# Fitting a nanobody to ribonuclease HII

The target is ribonuclease HII from *Mesomycoplasma ovipneumoniae*, and the site poses a problem of mixed chemistry. A strand offers backbone groups that want hydrogen-bond partners, while the surrounding helices and loops set leucines, isoleucines and phenylalanines among amides and lysines. A binder has to cover the greasy patches without leaving their polar neighbors buried and unsatisfied. Every structure and binding outcome here is a computed prediction, and none has been measured.

Target sequence: MNTPTILYKENMFKLNIEDTLTQYNKILGIDEAGRDCCVRPLVVAGVVLPKNFKSDLINDSKKLLESKREKAYELIIQNAIEYKIEFASAEYVDEFNPKQATRNLMNKIVKEFNDIDLIITDFEPVTSTNIKQLNLIKGDSQSLNVAAASILAKVARD

Starting nanobody: QVQLQESGGGLVQTGGSLRLSCKASGRTSSIALVAWSRQAPGKQREFVASILWDDGDTYYSGSVKGRFTVSRDNAKETVYLQMNDLKPEDSAVYYCAAAAILVLPGQSEFYPYWGRGTQVTVSS

The predicted pose of the binder on its target:
Amino acid sequence: MNTPTILYKENMFKLNIEDTLTQYNKILGIDEAGRDCCVRPLVVAGVVLPKNFKSDLINDSKKLLESKREKAYELIIQNAIEYKIEFASAEYVDEFNPKQATRNLMNKIVKEFNDIDLIITDFEPVTSTNIKQLNLIKGDSQSLNVAAASILAKVARD
Amino acid sequence: QVQLQESGGGLVQTGGSLRLSCKASGRTSSIALVAWSRQAPGKQREFVASILWDDGDTYYSGSVKGRFTVSRDNAKETVYLQMNDLKPEDSAVYYCAAAAILVLPGQSEFYPYWGRGTQVTVSS
Repeated sequence: MNTPTILYKENMFKLNIEDTLTQYNKILGIDEAGRDCCVRPLVVAGVVLPKNFKSDLINDSKKLLESKREKAYELIIQNAIEYKIEFASAEYVDEFNPKQATRNLMNKIVKEFNDIDLIITDFEPVTSTNIKQLNLIKGDSQSLNVAAASILAKVARD
Repeated sequence: QVQLQESGGGLVQTGGSLRLSCKASGRTSSIALVAWSRQAPGKQREFVASILWDDGDTYYSGSVKGRFTVSRDNAKETVYLQMNDLKPEDSAVYYCAAAAILVLPGQSEFYPYWGRGTQVTVSS
């Protein structure tokens, strides 16, 4: 059965792309918050969740009320194998512009994880690693680990 | 289960135009994204342009932005690459590829479906 083609549309809306990536044991999802806001801190988060982990609460993260998002944050930190959150000040962002600052933080956060088999991102690549990457369009709608990172970054920024 | 067929290649002079087609068949409902790439002799395959199957958003490499346009005809299940202001460095075999996930171009291992390619030759 060719699962990636048919299940993809269901997977995209169910945040389960990791189920099709069975050759990878330790998958790091990375996302940022604050790139669209000109004066707020930039936040990048990385999350490794257990294989086959599922959560409807994470799945609806972009639609969640603030209180439900905070509950998803607590669920993530309680269940993640590893997670990290990094911040950049307004001065740092001014020095490197937002795009480069995001890349710098992503490069930093990857170095804080061990034994990663695959990195999944929402669009922006990690530029200073040899670890295999899957750079997605709308990654927080396709990957549970990226969606979890998105929640961590957003809640930490707020 | 998804088959892709390119057409429209050929010989054209510098400054000319060509329109490539990528016809998809089989289980096309599973396609999320179609991308064009190209490979010149002795060079690595490079991303050219892509289009999201459902919403039509497009992405271009810097070397073709402003000269090439990717589009889709839903009724014909065909993706087009309009190539204008062609240069000798655009000469290559052009491939279309399809993915079941919304993956950025240039990560060919995540594209399970490939056409056989069509030759584009731009003469001086």

Numbering runs sequentially along each chain, with no antibody scheme applied. The nanobody starts out working mainly through CDR3, where the backbones of L102 and L104 pair with those of target I137 and N135. From CDR2, Y59 rests against target I137 and D54 forms a salt bridge with target K9. This design is the first lead, and each trial mutates the current lead.

## Trial 1: L33F/Y59E/I101E

The L33F/Y59E/I101E variant is predicted to be a far worse binder than the starting design, which stays the lead. The variant cannot be placed reliably on the target. Before mutation, Y59 covers target I137, I101 lies against target I17 and L134, and L33 in CDR1 has no consistent partner. Two carboxylates facing hydrocarbon would be costly to strip of water, a plausible explanation, although the three mutations cannot be judged separately.

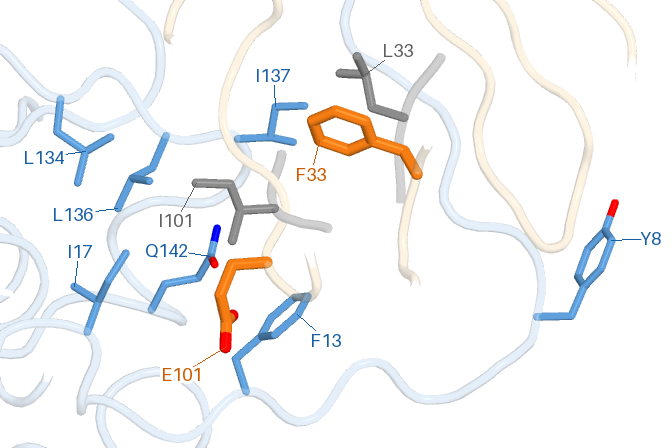
I101E and L33F, with old side chains in gray, new ones in orange and target residues, including I17, L134 and I137, in blue. Throughout, dashed lines are the polar contacts of just the one model drawn; only those that persist from model to model count as bonds in the text.

## Trial 2: I101R/Q107N/E109T

If the binder takes on I101R/Q107N/E109T, its engagement with the target is expected to improve, and all three mutations go forward. Where I101 offered only hydrocarbon, R101 lies along target M12 and I17 and hydrogen-bonds to N16, Q142 and the M12 backbone. Arginine suits such a mixed surface, having a greasy stem and a tip rich in donors.

Further along CDR3, N107 gives up the glutamine's hydrogen bond to target N135, and T109 loses the salt bridge to target K132. The pose also shifts, bringing binder A32, L33 and L102 against target K9, I137 and F13, respectively. R101 is the likeliest source of the gain, but this trial does not isolate it.

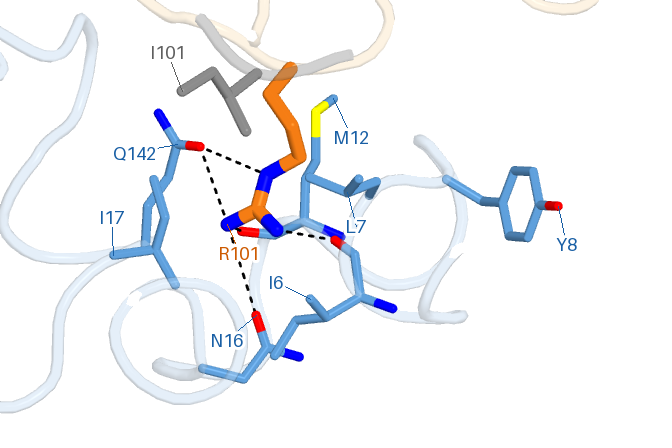
I101R, with target M12, N16, I17 and Q142.

## Trial 3: L102I

The computed verdict on L102I is greatly reduced binding, so leucine stays. L102 nestles among target M12, F13 and I137 while its backbone hydrogen-bonds to I137 and Q142. With isoleucine, no trustworthy arrangement of the complex emerges. The two residues are isomers, so shape is the likely issue: a branch at the beta carbon may crowd the backbone pairing and fill the hollow less well.

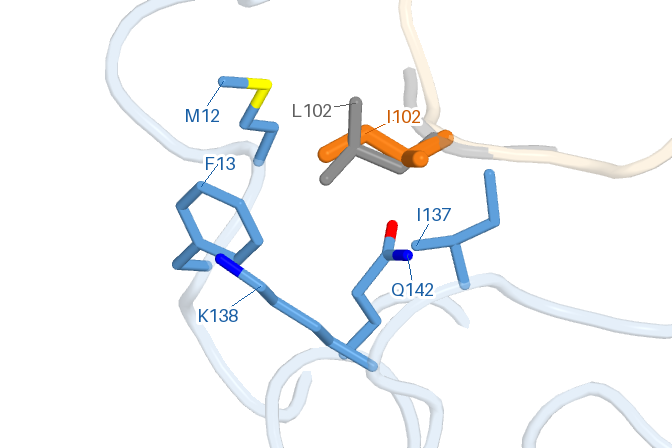
L102I, with target M12, F13, I137 and Q142.

## Trial 4: Y59F

Y59F is modelled as a far worse binder than the current lead and is dropped. The CDR2 tyrosine by now lies against both F123 and I137 of the target, yet the phenylalanine version has no dependable binding position. Only a hydroxyl has gone, and it has no identified hydrogen bond to the target, so the contacts do not explain the loss.

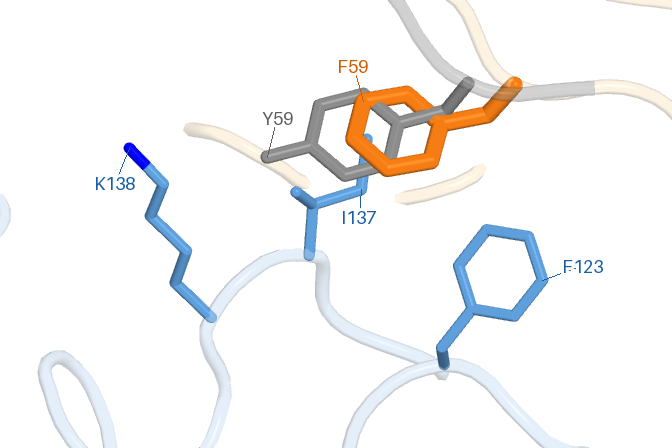
Y59F, with target F123, I137 and K138.

## Trial 5: R101G

With R101G, engagement will likely be severely impaired, and the arginine is kept. Glycine removes the stem that covers target M12 and I17 along with the tip that makes the hydrogen bonds, and the placement of the nanobody becomes uncertain. This single mutation shows that the lead depends on position 101, though added loop flexibility may contribute alongside the missing contacts.

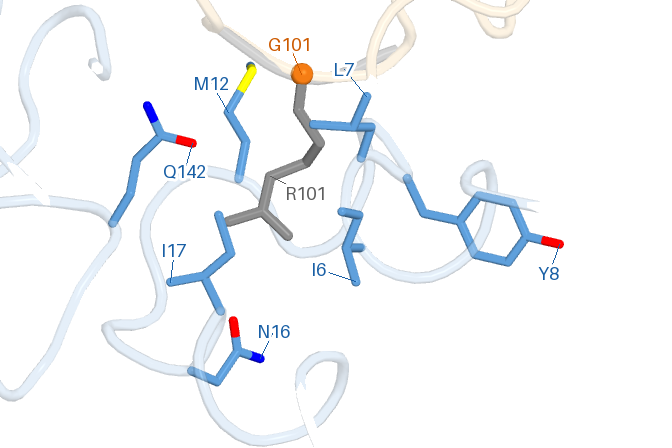
R101G, with target M12, N16, I17 and Q142.

## Trial 6: L33Q/R101L

The prediction for L33Q/R101L is sharply reduced binding, leaving the lead unchanged. L101 still meets target I17 but cannot replace the arginine's hydrogen bonds to M12, N16 and Q142. In CDR1, Q33 only grazes target I137, which the leucine covered, and S29 and A32 lose hold of target K9. The result fits the idea that position 101 profits from polar reach, although L33Q may share the blame.

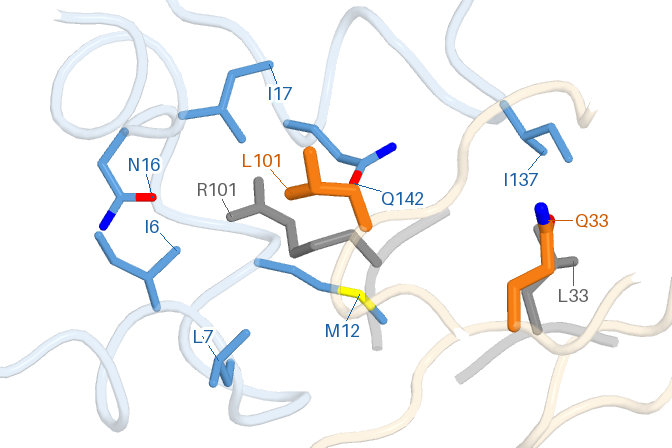
R101L and L33Q, with target M12, N16, I17, I137 and Q142.

## Trial 7: L104A/T109E

The L104A/T109E variant is predicted to bind better and becomes the current lead. A104 gives up the leucine's contact with target I137 but keeps those with F123 and N135, including the backbone pairing. Binder P105 now reaches target F123, and N107 gains a hydrogen bond to the N135 backbone. Perhaps the smaller side chain lets this stretch of CDR3 settle more snugly.

The gain comes despite some lost contacts, including the bond from R101 to the target M12 backbone. E109, the starting residue restored, only brushes target K132, so a renewed salt bridge is not the evident cause. Neither mutation is tested alone.

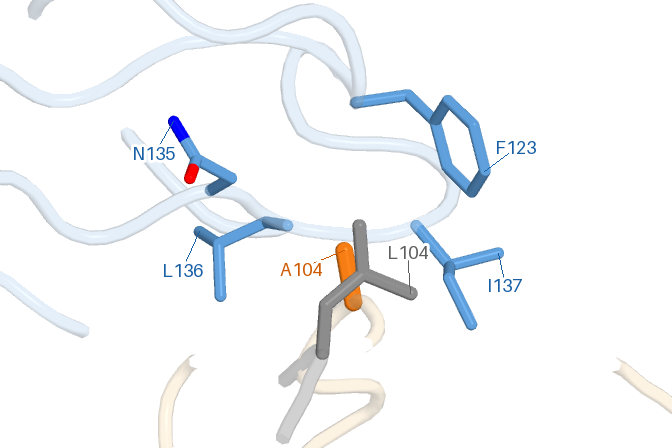
L104A, with target F123, N135 and I137.

## Trial 8: N107Q/E109I

If the binder takes on N107Q/E109I, its engagement is expected to weaken, so neither mutation is retained. Q107 makes the same kinds of contact with target N135 as the asparagine does, and I109 leans on target K132 more fully than the glutamate. The contacts thus offer no clear reason. Losing a negative charge near the lysine, or having to order a longer amide side chain, might carry a cost.

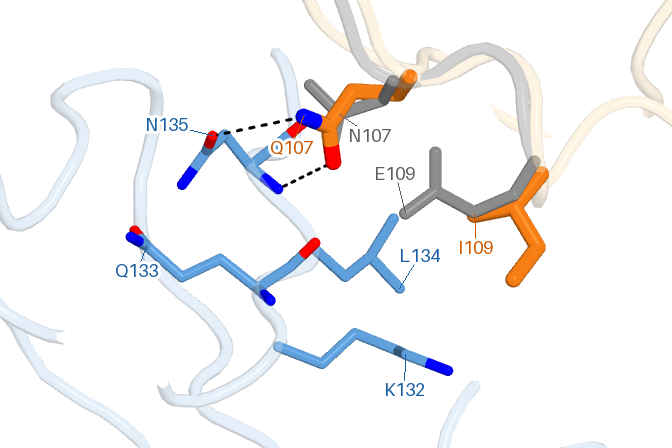
N107Q and E109I, with target K132, Q133, L134 and N135.

## Trial 9: A104L/F110H

The computed verdict on A104L/F110H is much poorer binding, and the lead stands. L104 regains target I137, but P105 leaves target F123 and N107 loses part of its grip on N135, roughly reversing what followed the change to alanine. Meanwhile F110, which spans target K132, Q133 and L134, gives way to a smaller, more polar histidine that reaches only L134. Either crowding at 104 or thinner coverage at 110 could be responsible.

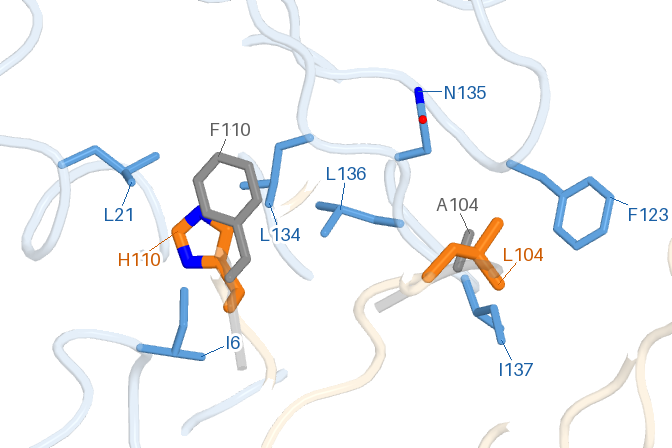
F110H and A104L, with target F123, L134, N135 and I137.

## Trial 10: A100P/L102I

A100P/L102I is modelled as a far worse binder than the current lead and is set aside. In the lead, A100 touches target L7 and L102 sits among M12, F13 and I137; the variant yields no credible complex. Proline could distort CDR3, but L102I was already this damaging alone in an earlier lead, so little can be concluded about position 100.

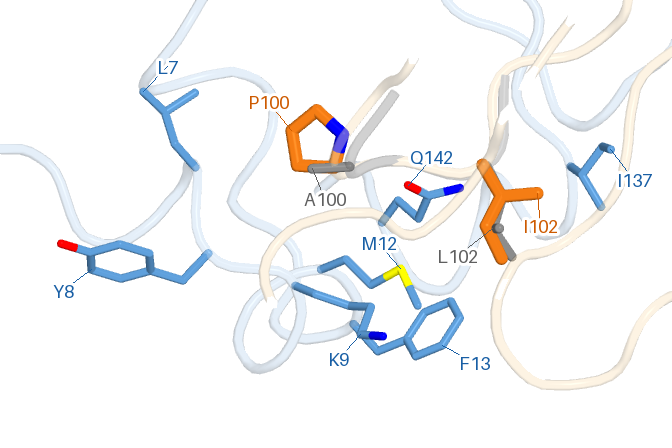
L102I and A100P, with target L7, M12, F13 and I137.

## Trial 11: A100S/A104R

With A100S/A104R, engagement will likely be impaired, and both alanines stay. S100 loses target L7 and scarcely reaches M12. R104 keeps the backbone pairing with target N135, extends to P125 and hydrogen-bonds to the F123 backbone. However, binder Y59 and P105 both come away from F123. As with leucine, a large residue at 104 seems to make its own contacts at its neighbors' expense, though the serine may also matter.

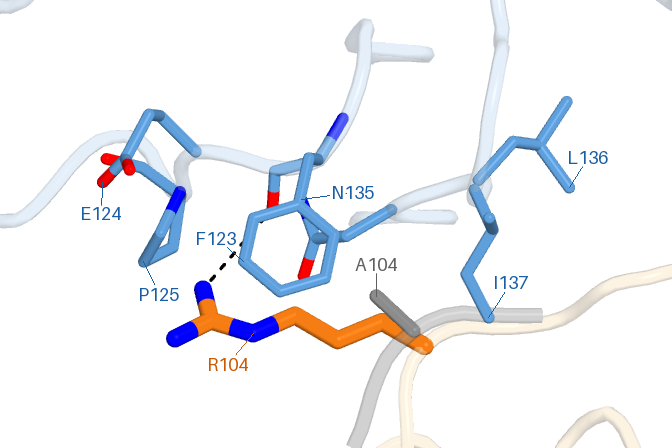
A104R, with target F123, P125 and N135.

## Trial 12: L52N/P105I/Y113F

The prediction for L52N/P105I/Y113F is greatly reduced binding, so the lead is unchanged. Each site loses something: N52 in CDR2 drops a glancing contact with target I137, I105 leaves target F123 and just skims N135, and F113 no longer meets target L7. Proline may both present its ring to F123 and hold CDR3 in shape, but its share of the loss cannot be separated out.

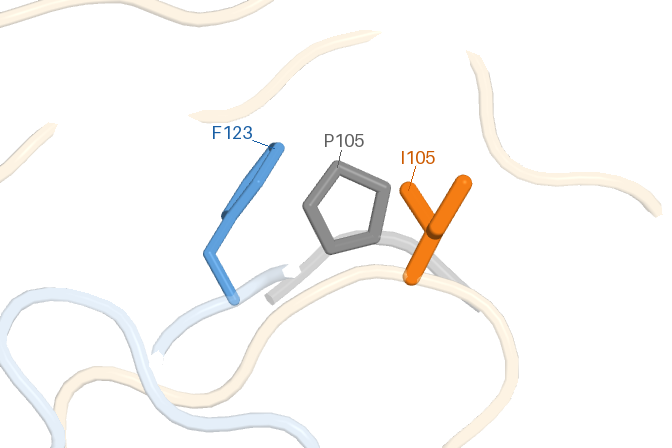
P105I, with target F123.

## Trial 13: R27I/A104Q/F110L

The R27I/A104Q/F110L variant is predicted to bind far worse than the current lead and is not kept. Its position on the target is unresolved, leaving only the old contacts to reason from. R27 in CDR1 hardly meets target Y8, whereas A104 and F110 both lie against the target strand. Enlarging the former and removing the latter's ring are the more natural suspects, with neither proven.

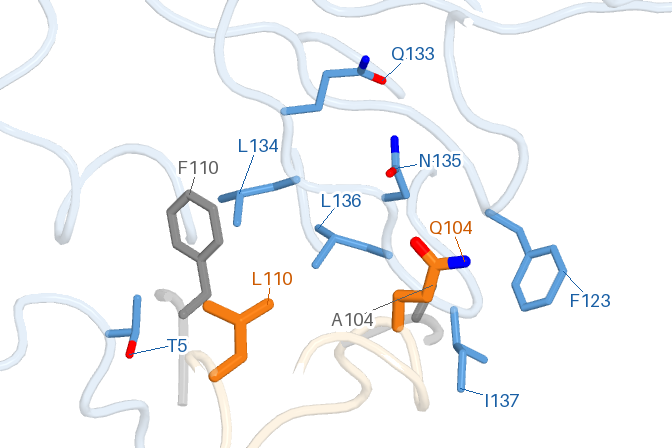
F110L and A104Q, with target F123, Q133, L134 and N135.

## Trial 14: V103L

If the binder takes on V103L, its engagement is expected to be enhanced, and this variant becomes the current lead. Valine rests on target L134 alone, while leucine makes light contact all along L134 to I137. R101 also recovers its hydrogen bond to the target M12 backbone. The gain belongs to this one mutation, and may come from better seating of the loop, since the leucine itself is only loosely engaged.

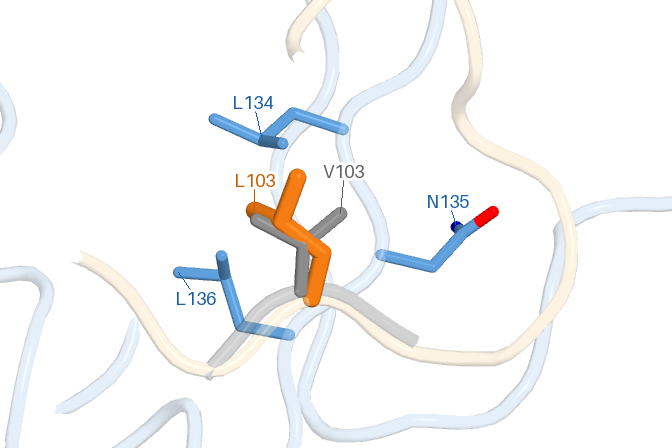
V103L, with target L134, N135 and L136.

## Trial 15: I31Q

The computed verdict on I31Q is reduced binding, so isoleucine stays. I31 in CDR1 has no persistent target partner. Q31 gains a hydrogen bond from its backbone to target Y8, and binder N107 and F110 pick up target L134 and L118. These added contacts do not account for the decline; the isoleucine may help shape CDR1.

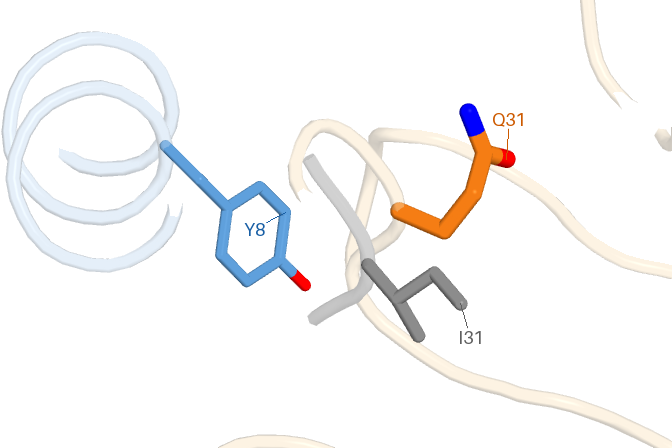
I31Q, with target Y8.

## The final design

The best design overall comes from trial 14 and carries I101R/V103L/L104A/Q107N, with position 109 back at its original glutamate. It is predicted to bind far better than the starting nanobody, and its interface is modelled with confidence.

Final sequence: QVQLQESGGGLVQTGGSLRLSCKASGRTSSIALVAWSRQAPGKQREFVASILWDDGDTYYSGSVKGRFTVSRDNAKETVYLQMNDLKPEDSAVYYCAAAARLLAPGNSEFYPYWGRGTQVTVSS

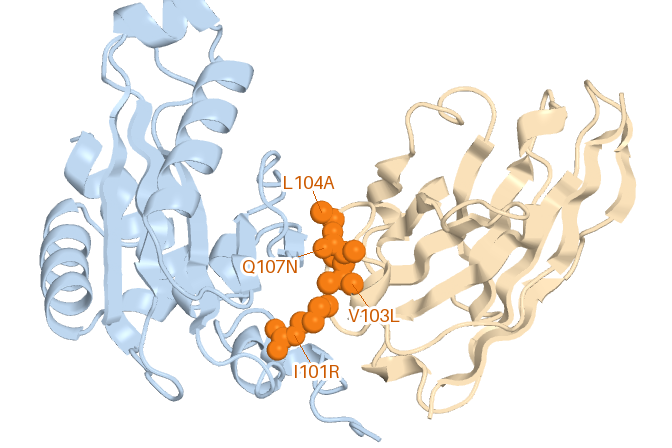
The whole final complex, with the target in pale blue, the binder in pale orange and side chains that differ from the start as orange spheres.

## What this target wants

The predictions favor a CDR3 that pairs its backbone with target I137 and N135 through positions 102 and 104. Single mutations give the firmest guidance: leucine over isoleucine at 102, among target M12, F13 and I137; leucine over valine at 103; and tyrosine over phenylalanine at 59, against target F123 and I137. At 101 they favor arginine, which can cover target I17 while hydrogen-bonding to N16 and the M12 backbone.

Combined mutations suggest, less firmly, a small residue at 104, proline at 105 beside target F123, asparagine at 107 for target N135, and phenylalanine at 110 across target K132 to L134. The salt bridge from D54 to target K9 is present at both start and finish but is never tested.

The predictions argue against beta branching at 102, glycine at 101 and glutamine at 31, and probably against bulk at 104 and carboxylates facing the greasy patches. Extra contacts alone are a poor guide, since several variants gain them and are still predicted to bind worse.